User: An arginine, the only one in the site, sits in a loop beside a strand of my target, a ScyD/ScyE family protein from Flavobacteriaceae. What does this surface want from a 70-residue minibinder?

Target: MKIAFISLLLTIATTCNRPLLELEVIDTTLLENVPSASGITKAGDKFFVIGDDSPYLFKVDEDGRILDKSLIYSTELLDGNRLDKVKKPDFEALESVNENEILAFGSGAKSPERDIFLHITLNDSINVNTYQVSEFYDHLRKHHALDGAHLNIEGVALYHENIYLFNRGKNVIFIFDYSDLLDYLEGRKTFSEPQALVYKLPQIDGFESGFSGATILEEENLVLFTASVEKTGTAYNDGQIAGSFIGAIPIVNNTFSKKYGVAAIPNNDTPLKVESVTVAEKTPDGKLRLSLVTDDDKGNSIRLNCLLKI

Starting binder: MQVYGFHFQLSKDVSVELVAILHDDGTYEVQSWVFRDKNFKELDDVDASGIVAKDEEELYQKVKARYDNR

Predicted structure:
Amino acid sequence: MKIAFISLLLTIATTCNRPLLELEVIDTTLLENVPSASGITKAGDKFFVIGDDSPYLFKVDEDGRILDKSLIYSTELLDGNRLDKVKKPDFEALESVNENEILAFGSGAKSPERDIFLHITLNDSINVNTYQVSEFYDHLRKHHALDGAHLNIEGVALYHENIYLFNRGKNVIFIFDYSDLLDYLEGRKTFSEPQALVYKLPQIDGFESGFSGATILEEENLVLFTASVEKTGTAYNDGQIAGSFIGAIPIVNNTFSKKYGVAAIPNNDTPLKVESVTVAEKTPDGKLRLSLVTDDDKGNSIRLNCLLKI
Amino acid sequence: MQVYGFHFQLSKDVSVELVAILHDDGTYEVQSWVFRDKNFKELDDVDASGIVAKDEEELYQKVKARYDNR
Repeated sequence: MKIAFISLLLTIATTCNRPLLELEVIDTTLLENVPSASGITKAGDKFFVIGDDSPYLFKVDEDGRILDKSLIYSTELLDGNRLDKVKKPDFEALESVNENEILAFGSGAKSPERDIFLHITLNDSINVNTYQVSEFYDHLRKHHALDGAHLNIEGVALYHENIYLFNRGKNVIFIFDYSDLLDYLEGRKTFSEPQALVYKLPQIDGFESGFSGATILEEENLVLFTASVEKTGTAYNDGQIAGSFIGAIPIVNNTFSKKYGVAAIPNNDTPLKVESVTVAEKTPDGKLRLSLVTDDDKGNSIRLNCLLKI
Repeated sequence: MQVYGFHFQLSKDVSVELVAILHDDGTYEVQSWVFRDKNFKELDDVDASGIVAKDEEELYQKVKARYDNR
């Protein structure tokens, strides 16, 4: 009996290592006046959205309505209501650290214009510390895990003391101690080489998906990520949107599993490029209600309200 | 339909990152792969296309066999 009991526990643990994702899109909302939404995060009871063509941080309610916007970057680069493509910082990664602290990263896809980090505090008013991070990003560009591939930061997440930067193009996750990274960026510490993880992601029609957003569920020890597929014939033109995935990477002994699962994000009429994910709530039956933001090729920003069973 | 990413250690010197579709009938179908040597350098002379397996263990064995017979 005791030996059989131990064997049963090992069998149960083995079957629980394979994530099974079931995603349902409950509804969608057009985010009017949010150009090219690229990131969403929850801080406290509020949702915040950023666009890669906008100098604003948008406050959004639980139903996806725009409540307010705050200036977080210079408007001198505006060309109409959108930032100039050549000069924009291209904010693609947005994540809350806590209810009063949000991080935004420029993609680094063009240096130095996209080598920008914003450290945002939400106390009584929004306060933004702006960092020019070309030297930091140059270290990442030379990192062996990229192996000459382009830097293109598309996601940021936090787990315990660490910050994780998710690169698209080659699917690499850079790992830093968060306080050490801040100390380095403020000139108090020298650069330390990050650990990096490389993932092979699913493809559509022979085109590999790339990370587009991430968040980490600390209590569940789970990385949630989004990935999208663009069919491109050149490095500088937007490709056809082929679809998107929601994925989960288990965290075991503080280590990201190399075994993960994904599910396609439904696209009934038109393929959606999903750019970011955040958790709105846990439902009483143990599912996750998610908010995802998308950017279609025509400049429309769409919020998806989804239910995820894991 | 679910899609899974796997890491298989095929020998002390070779590993593979594998993406496979899990069909509703419970079979795995290989979608994409990258084989790597012990120095984590990509090996591009192995073709794992067309592999279908009834479970993860068979998937591992067929991928390993494809490498061994390259």

Reply: Every structure and outcome here is predicted, and none is measured. The binder's first strand pairs with the target's backbone at Tyr260 and Val262, near that arginine, Arg18.

User: Binder loop residue Lys41 grazes target Asp147. Is binding tighter, looser or the same with lysine 41 to glutamate?

Reply: About the same, by prediction. Glu41 makes no lasting contact, suggesting that charge matters little here. The starting design remains the baseline.

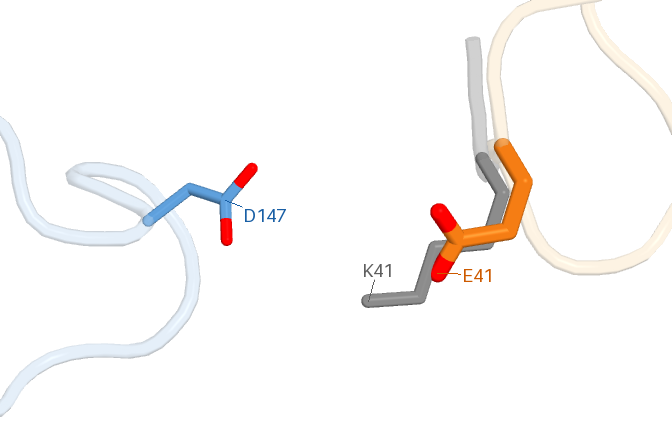
Lysine 41 to glutamate near Asp147, with the old side chain gray, the new one orange and the target blue. Only one of the repeated predictions is pictured each time, with dashes for its possible hydrogen bonds; the description keeps to bonds found in a majority of the models.

User: Binder Gly5, in the first strand, makes a backbone hydrogen bond with target Tyr260. How does glycine 5 to alanine compare?

Reply: It probably underperforms the baseline. No reliable bound arrangement emerges, perhaps because a methyl group crowds the paired strands.

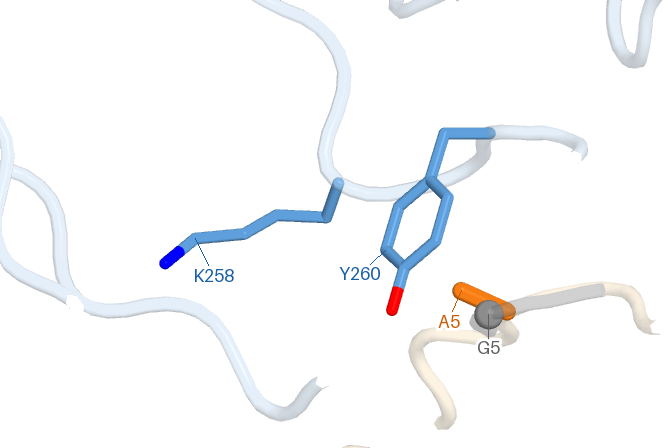
Glycine 5 to alanine, with target Lys258 and Tyr260.

User: Glu17, in the binder's second strand, brushes target Lys200 and Lys258. What follows from glutamate 17 to aspartate?

Reply: Improvement, predicted to be large. Asp17 forms a salt bridge with target Lys258, although binder Arg36 also nears that like charge. The shorter side chain may position its carboxylate better. This variant becomes the baseline.

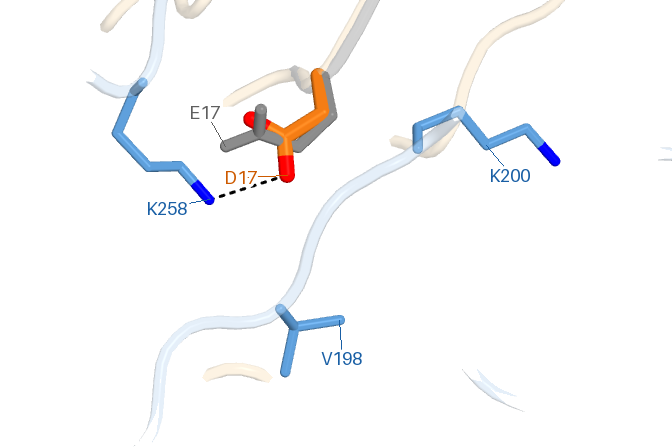
Glutamate 17 to aspartate, with target Val198, Lys200 and Lys258.

User: Trp33, in the binder's third strand, hardly reaches target Lys200. With tryptophan 33 to valine alone, would binding stay the same?

Reply: Yes, it is expected to stay about level. Val33 skims the same lysine, so the large ring seems dispensable. Elsewhere, binder Tyr28 bonds to target Arg18, and binder Arg36 shifts toward target Lys170 and Val198. The baseline stands.

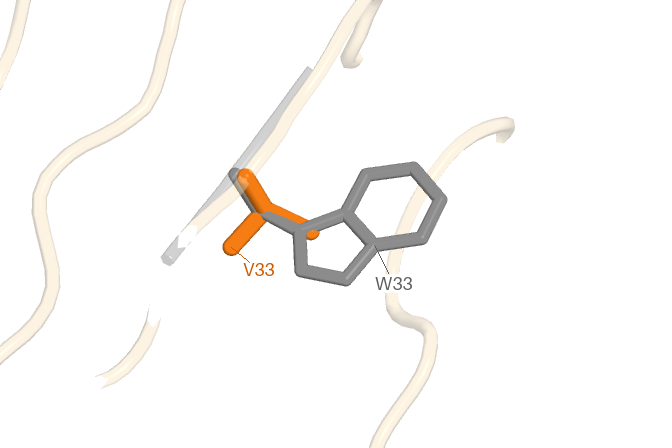
Tryptophan 33 to valine, with no target residue close enough to draw.

User: Binder loop residue Glu42 lightly touches target Lys170. I'm curious whether glutamate 42 to tyrosine holds the target more firmly.

Reply: No, far less firmly in the prediction, with no dependable placement of the binder. Losing an attraction to the lysine may contribute, but so faint a contact hardly explains the drop.

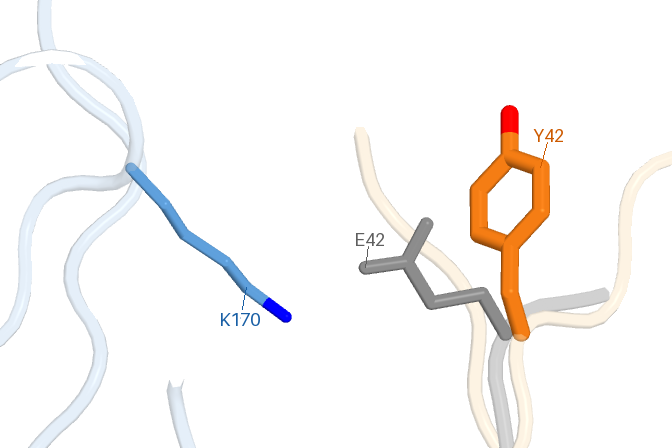
Glutamate 42 to tyrosine, laid onto the baseline's pose beside target Lys170.

User: What is the verdict on glycine 5 to phenylalanine, where the binder's backbone bonds to target Tyr260?

Reply: Much looser, as modelled. The complex is uncertain, and the ring probably cannot fit while the strands stay paired.

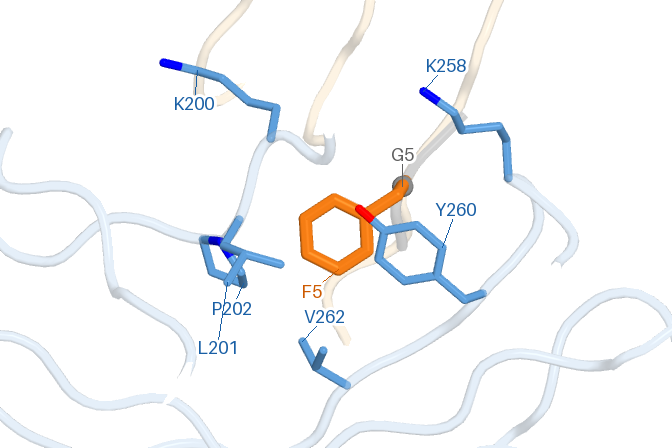
Glycine 5 to phenylalanine, with target Leu201, Pro202, Tyr260 and Val262.

User: Arg36, in the binder's third strand, lies near the like charge of target Lys258. How does arginine 36 to phenylalanine fare?

Reply: It probably falls far below the baseline. Phe36 finds no steady partner, and binder Phe40 leaves target Val198, though binder Tyr28 gains a hydrogen bond to target Arg18. The lost packing may outweigh any relief from repulsion.

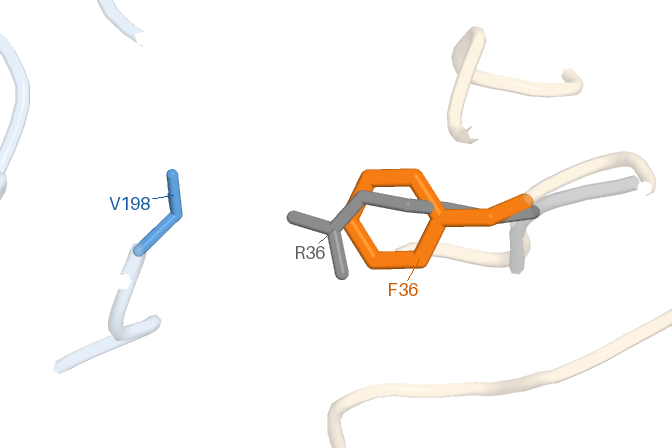
Arginine 36 to phenylalanine, with target Val198.

User: Glu56, in the binder's helix, forms salt bridges with target Arg18 and Lys259. Sum up glutamate 56 to valine.

Reply: Decline, and a steep one by prediction. The binder has no convincing docked position, plausibly because valine offers nothing to those positive charges.

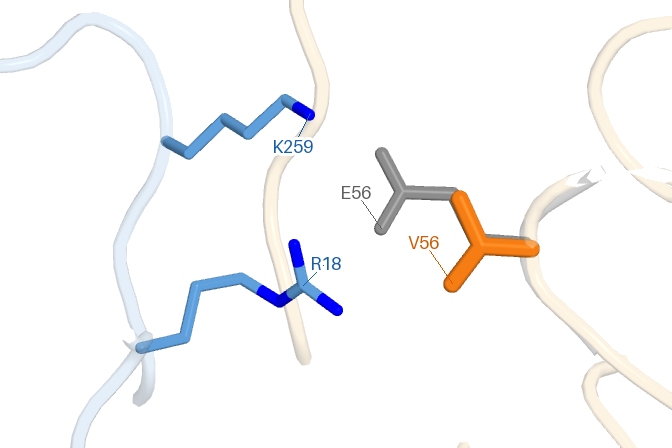
Glutamate 56 to valine, overlaid on the baseline's pose with target Arg18 and Lys259.

User: Tyr4, in the binder's first strand, rests against target Arg18 and Gly261. Would binding be unchanged by tyrosine 4 to arginine?

Reply: No, it is predicted to decrease sharply. Arg4 keeps both contacts, reaches target Leu20 and bonds to the backbone of target Pro19, while binder Met1 pairs with target Ala264. However, binder Phe40 loses target Val198. That loss, or a positive charge beside Arg18, may cost more than the added contacts return.

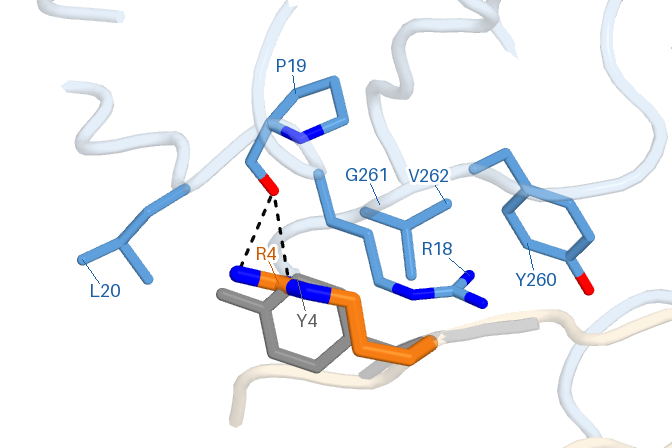
Tyrosine 4 to arginine, with target Arg18, Pro19, Leu20 and Gly261.

User: Does glycine 5 to glutamate, at the binder's backbone link to target Tyr260, give a firmer hold?

Reply: No, the computed hold is far weaker, with no trustworthy bound structure. Glutamate would likely push both bulk and charge into a tight space.

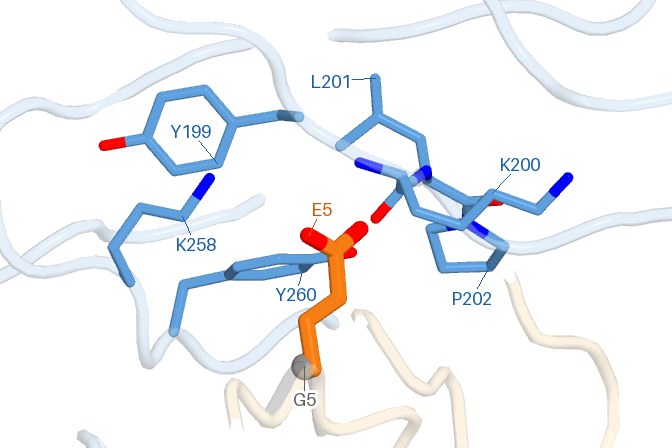
Glycine 5 to glutamate, set on the baseline's pose with target Lys200, Leu201, Lys258 and Tyr260.

User: Binder loop residue Ala48 has no stable target contact. Is alanine 48 to leucine tighter, looser or the same?

Reply: Tighter, by prediction, although Leu48 also stays off the target. Binder Phe40 gains target His144, and binder Arg36 moves from target Lys258 toward Lys170 and lies against Val198. Binder Asp17 loses its salt bridge. Leucine may settle the binder's own fold, but the contacts leave the cause open. The new baseline carries Asp17 and Leu48.

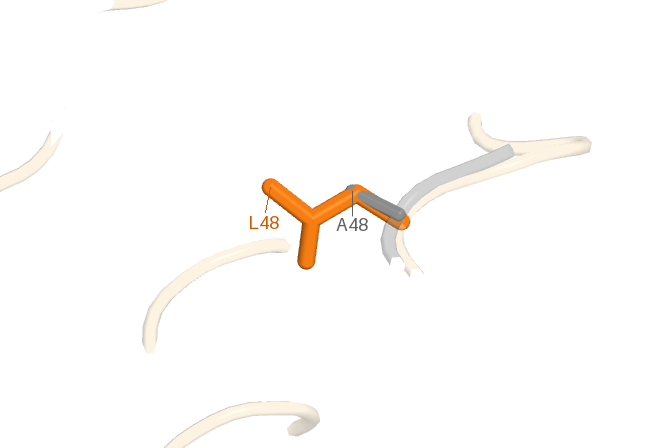
Alanine 48 to leucine, with no target residue near enough to show.

User: Val3, in the binder's first strand, sits against target Pro202 and Val262 and pairs with the latter's backbone. Evaluate valine 3 to methionine.

Reply: It probably outperforms the baseline. Met3 preserves those interactions and also reaches target Phe245, while binder Tyr28 bonds to target Arg18. The longer, flexible side chain seems to fill this hydrophobic patch better. Met3 joins the baseline.

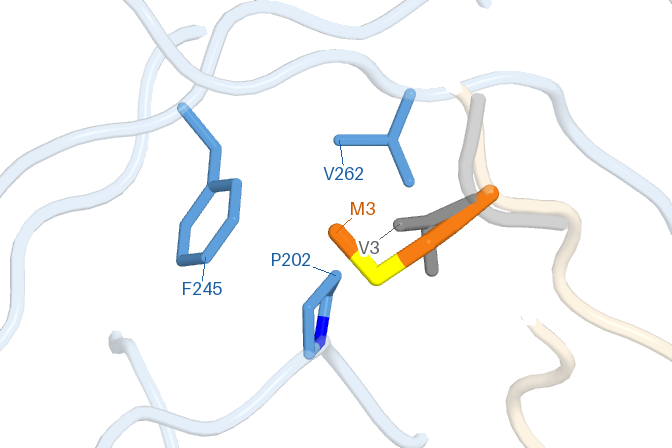
Valine 3 to methionine, with target Pro202, Phe245 and Val262.

User: Binder loop residue Asn39 just skims target His144. What effect does asparagine 39 to threonine have?

Reply: None to speak of is predicted. Thr39 touches the histidine just as lightly, so either small polar residue appears to serve. The baseline keeps Asn39.

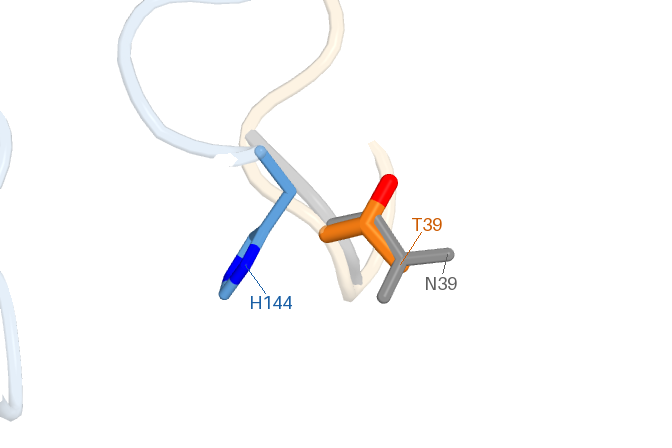
Asparagine 39 to threonine, with target His144.

User: If glycine 5 to leucine were the only substitution, where the binder pairs with target Tyr260, would binding hold steady?

Reply: No, it is expected to fall greatly, and the binder's placement becomes unreliable. Hydrophobic target residues lie nearby, but there is apparently no room for leucine among them.

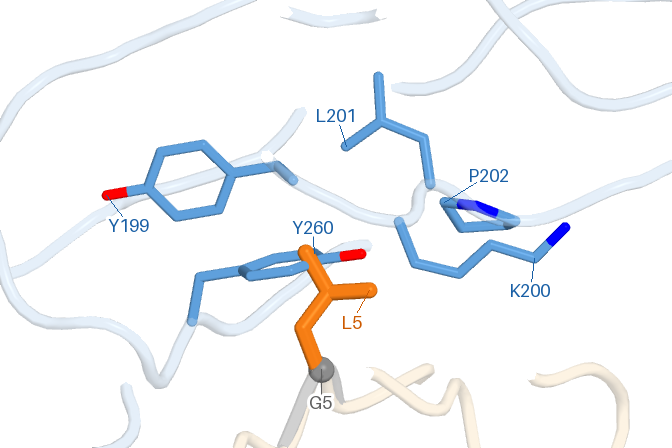
Glycine 5 to leucine, superimposed on the baseline's pose with target Tyr199, Leu201, Pro202 and Tyr260.

User: Phe6, in the binder's first strand, now only grazes target Arg18 and Lys258. I wonder whether phenylalanine 6 to tyrosine binds more firmly.

Reply: No, about as firmly, as modelled. Tyr6 leans on target Lys259, but contact with a flexible lysine may be worth little. The baseline is unchanged.

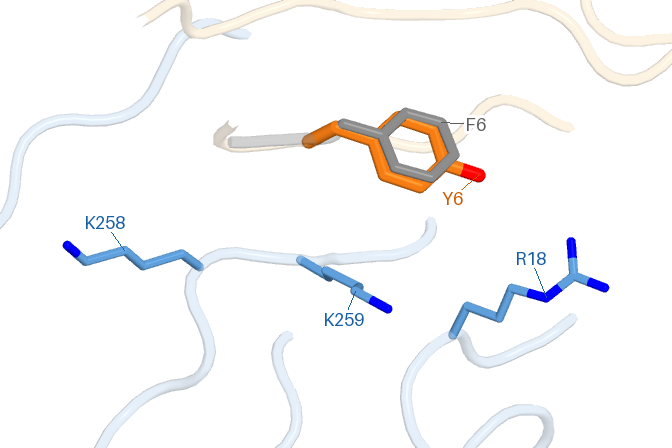
Phenylalanine 6 to tyrosine, with target Arg18, Lys258 and Lys259.

User: Binder Glu56 now lies against target Lys259 and forms a salt bridge with it. What is the verdict on glutamate 56 to aspartate?

Reply: Much the same predicted binding. Asp56 bridges to target Arg18 instead, which suggests that the negative charge matters more than its reach or partner. Glu56 stays.

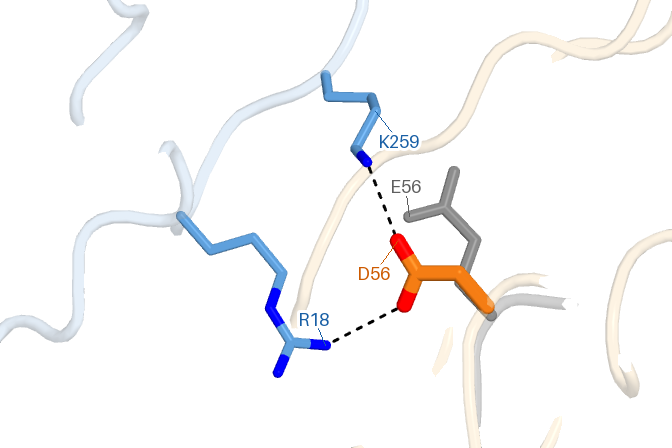
Glutamate 56 to aspartate, with target Arg18 and Lys259.

User: Which design is best overall?

Reply: The variant combining glutamate 17 to aspartate, alanine 48 to leucine and valine 3 to methionine. It ranks far above the start, and its interface is confidently predicted.

Its sequence: MQMYGFHFQLSKDVSVDLVAILHDDGTYEVQSWVFRDKNFKELDDVDLSGIVAKDEEELYQKVKARYDNR

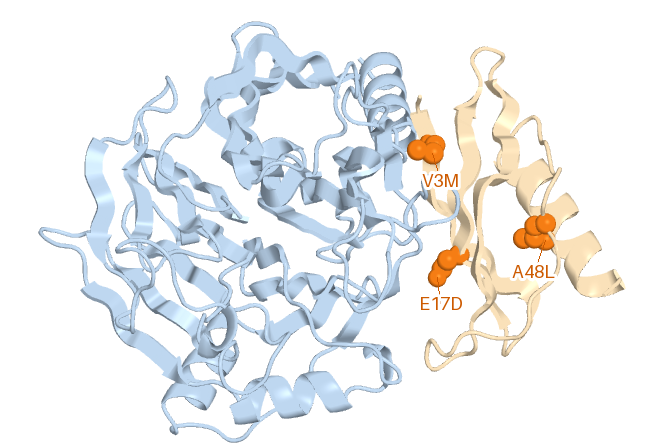
The whole final complex, with the target pale blue, the binder pale orange and the substituted side chains as orange spheres.

User: So what does this target want from a binder?

Reply: The predictions favor a first strand paired closely with target Tyr260 and Val262. On that strand, they prefer a long hydrophobic side chain at position 3 to reach target Phe245, tyrosine over arginine at position 4 beside target Arg18, and glycine at position 5, where even alanine does worse.

Around the strand, binder Val19 lies against target Lys200, Leu201 and Pro202, and binder Phe40 covers target His144, Ala145 and Val198, though no variant tests either. The predictions also favor an acid of either length at binder position 56, facing target Arg18 and Lys259. Binder Asp17 and Leu48 are preferred for less certain reasons, since the aspartate's salt bridge does not persist and the leucine seems to act indirectly.

Binder positions 6, 33, 39 and 41 tolerate the substitutions tried. The predictions argue against a side chain at position 5, a positive charge at 4, removing the acid at 56, and aromatic replacements for binder Arg36 or Glu42.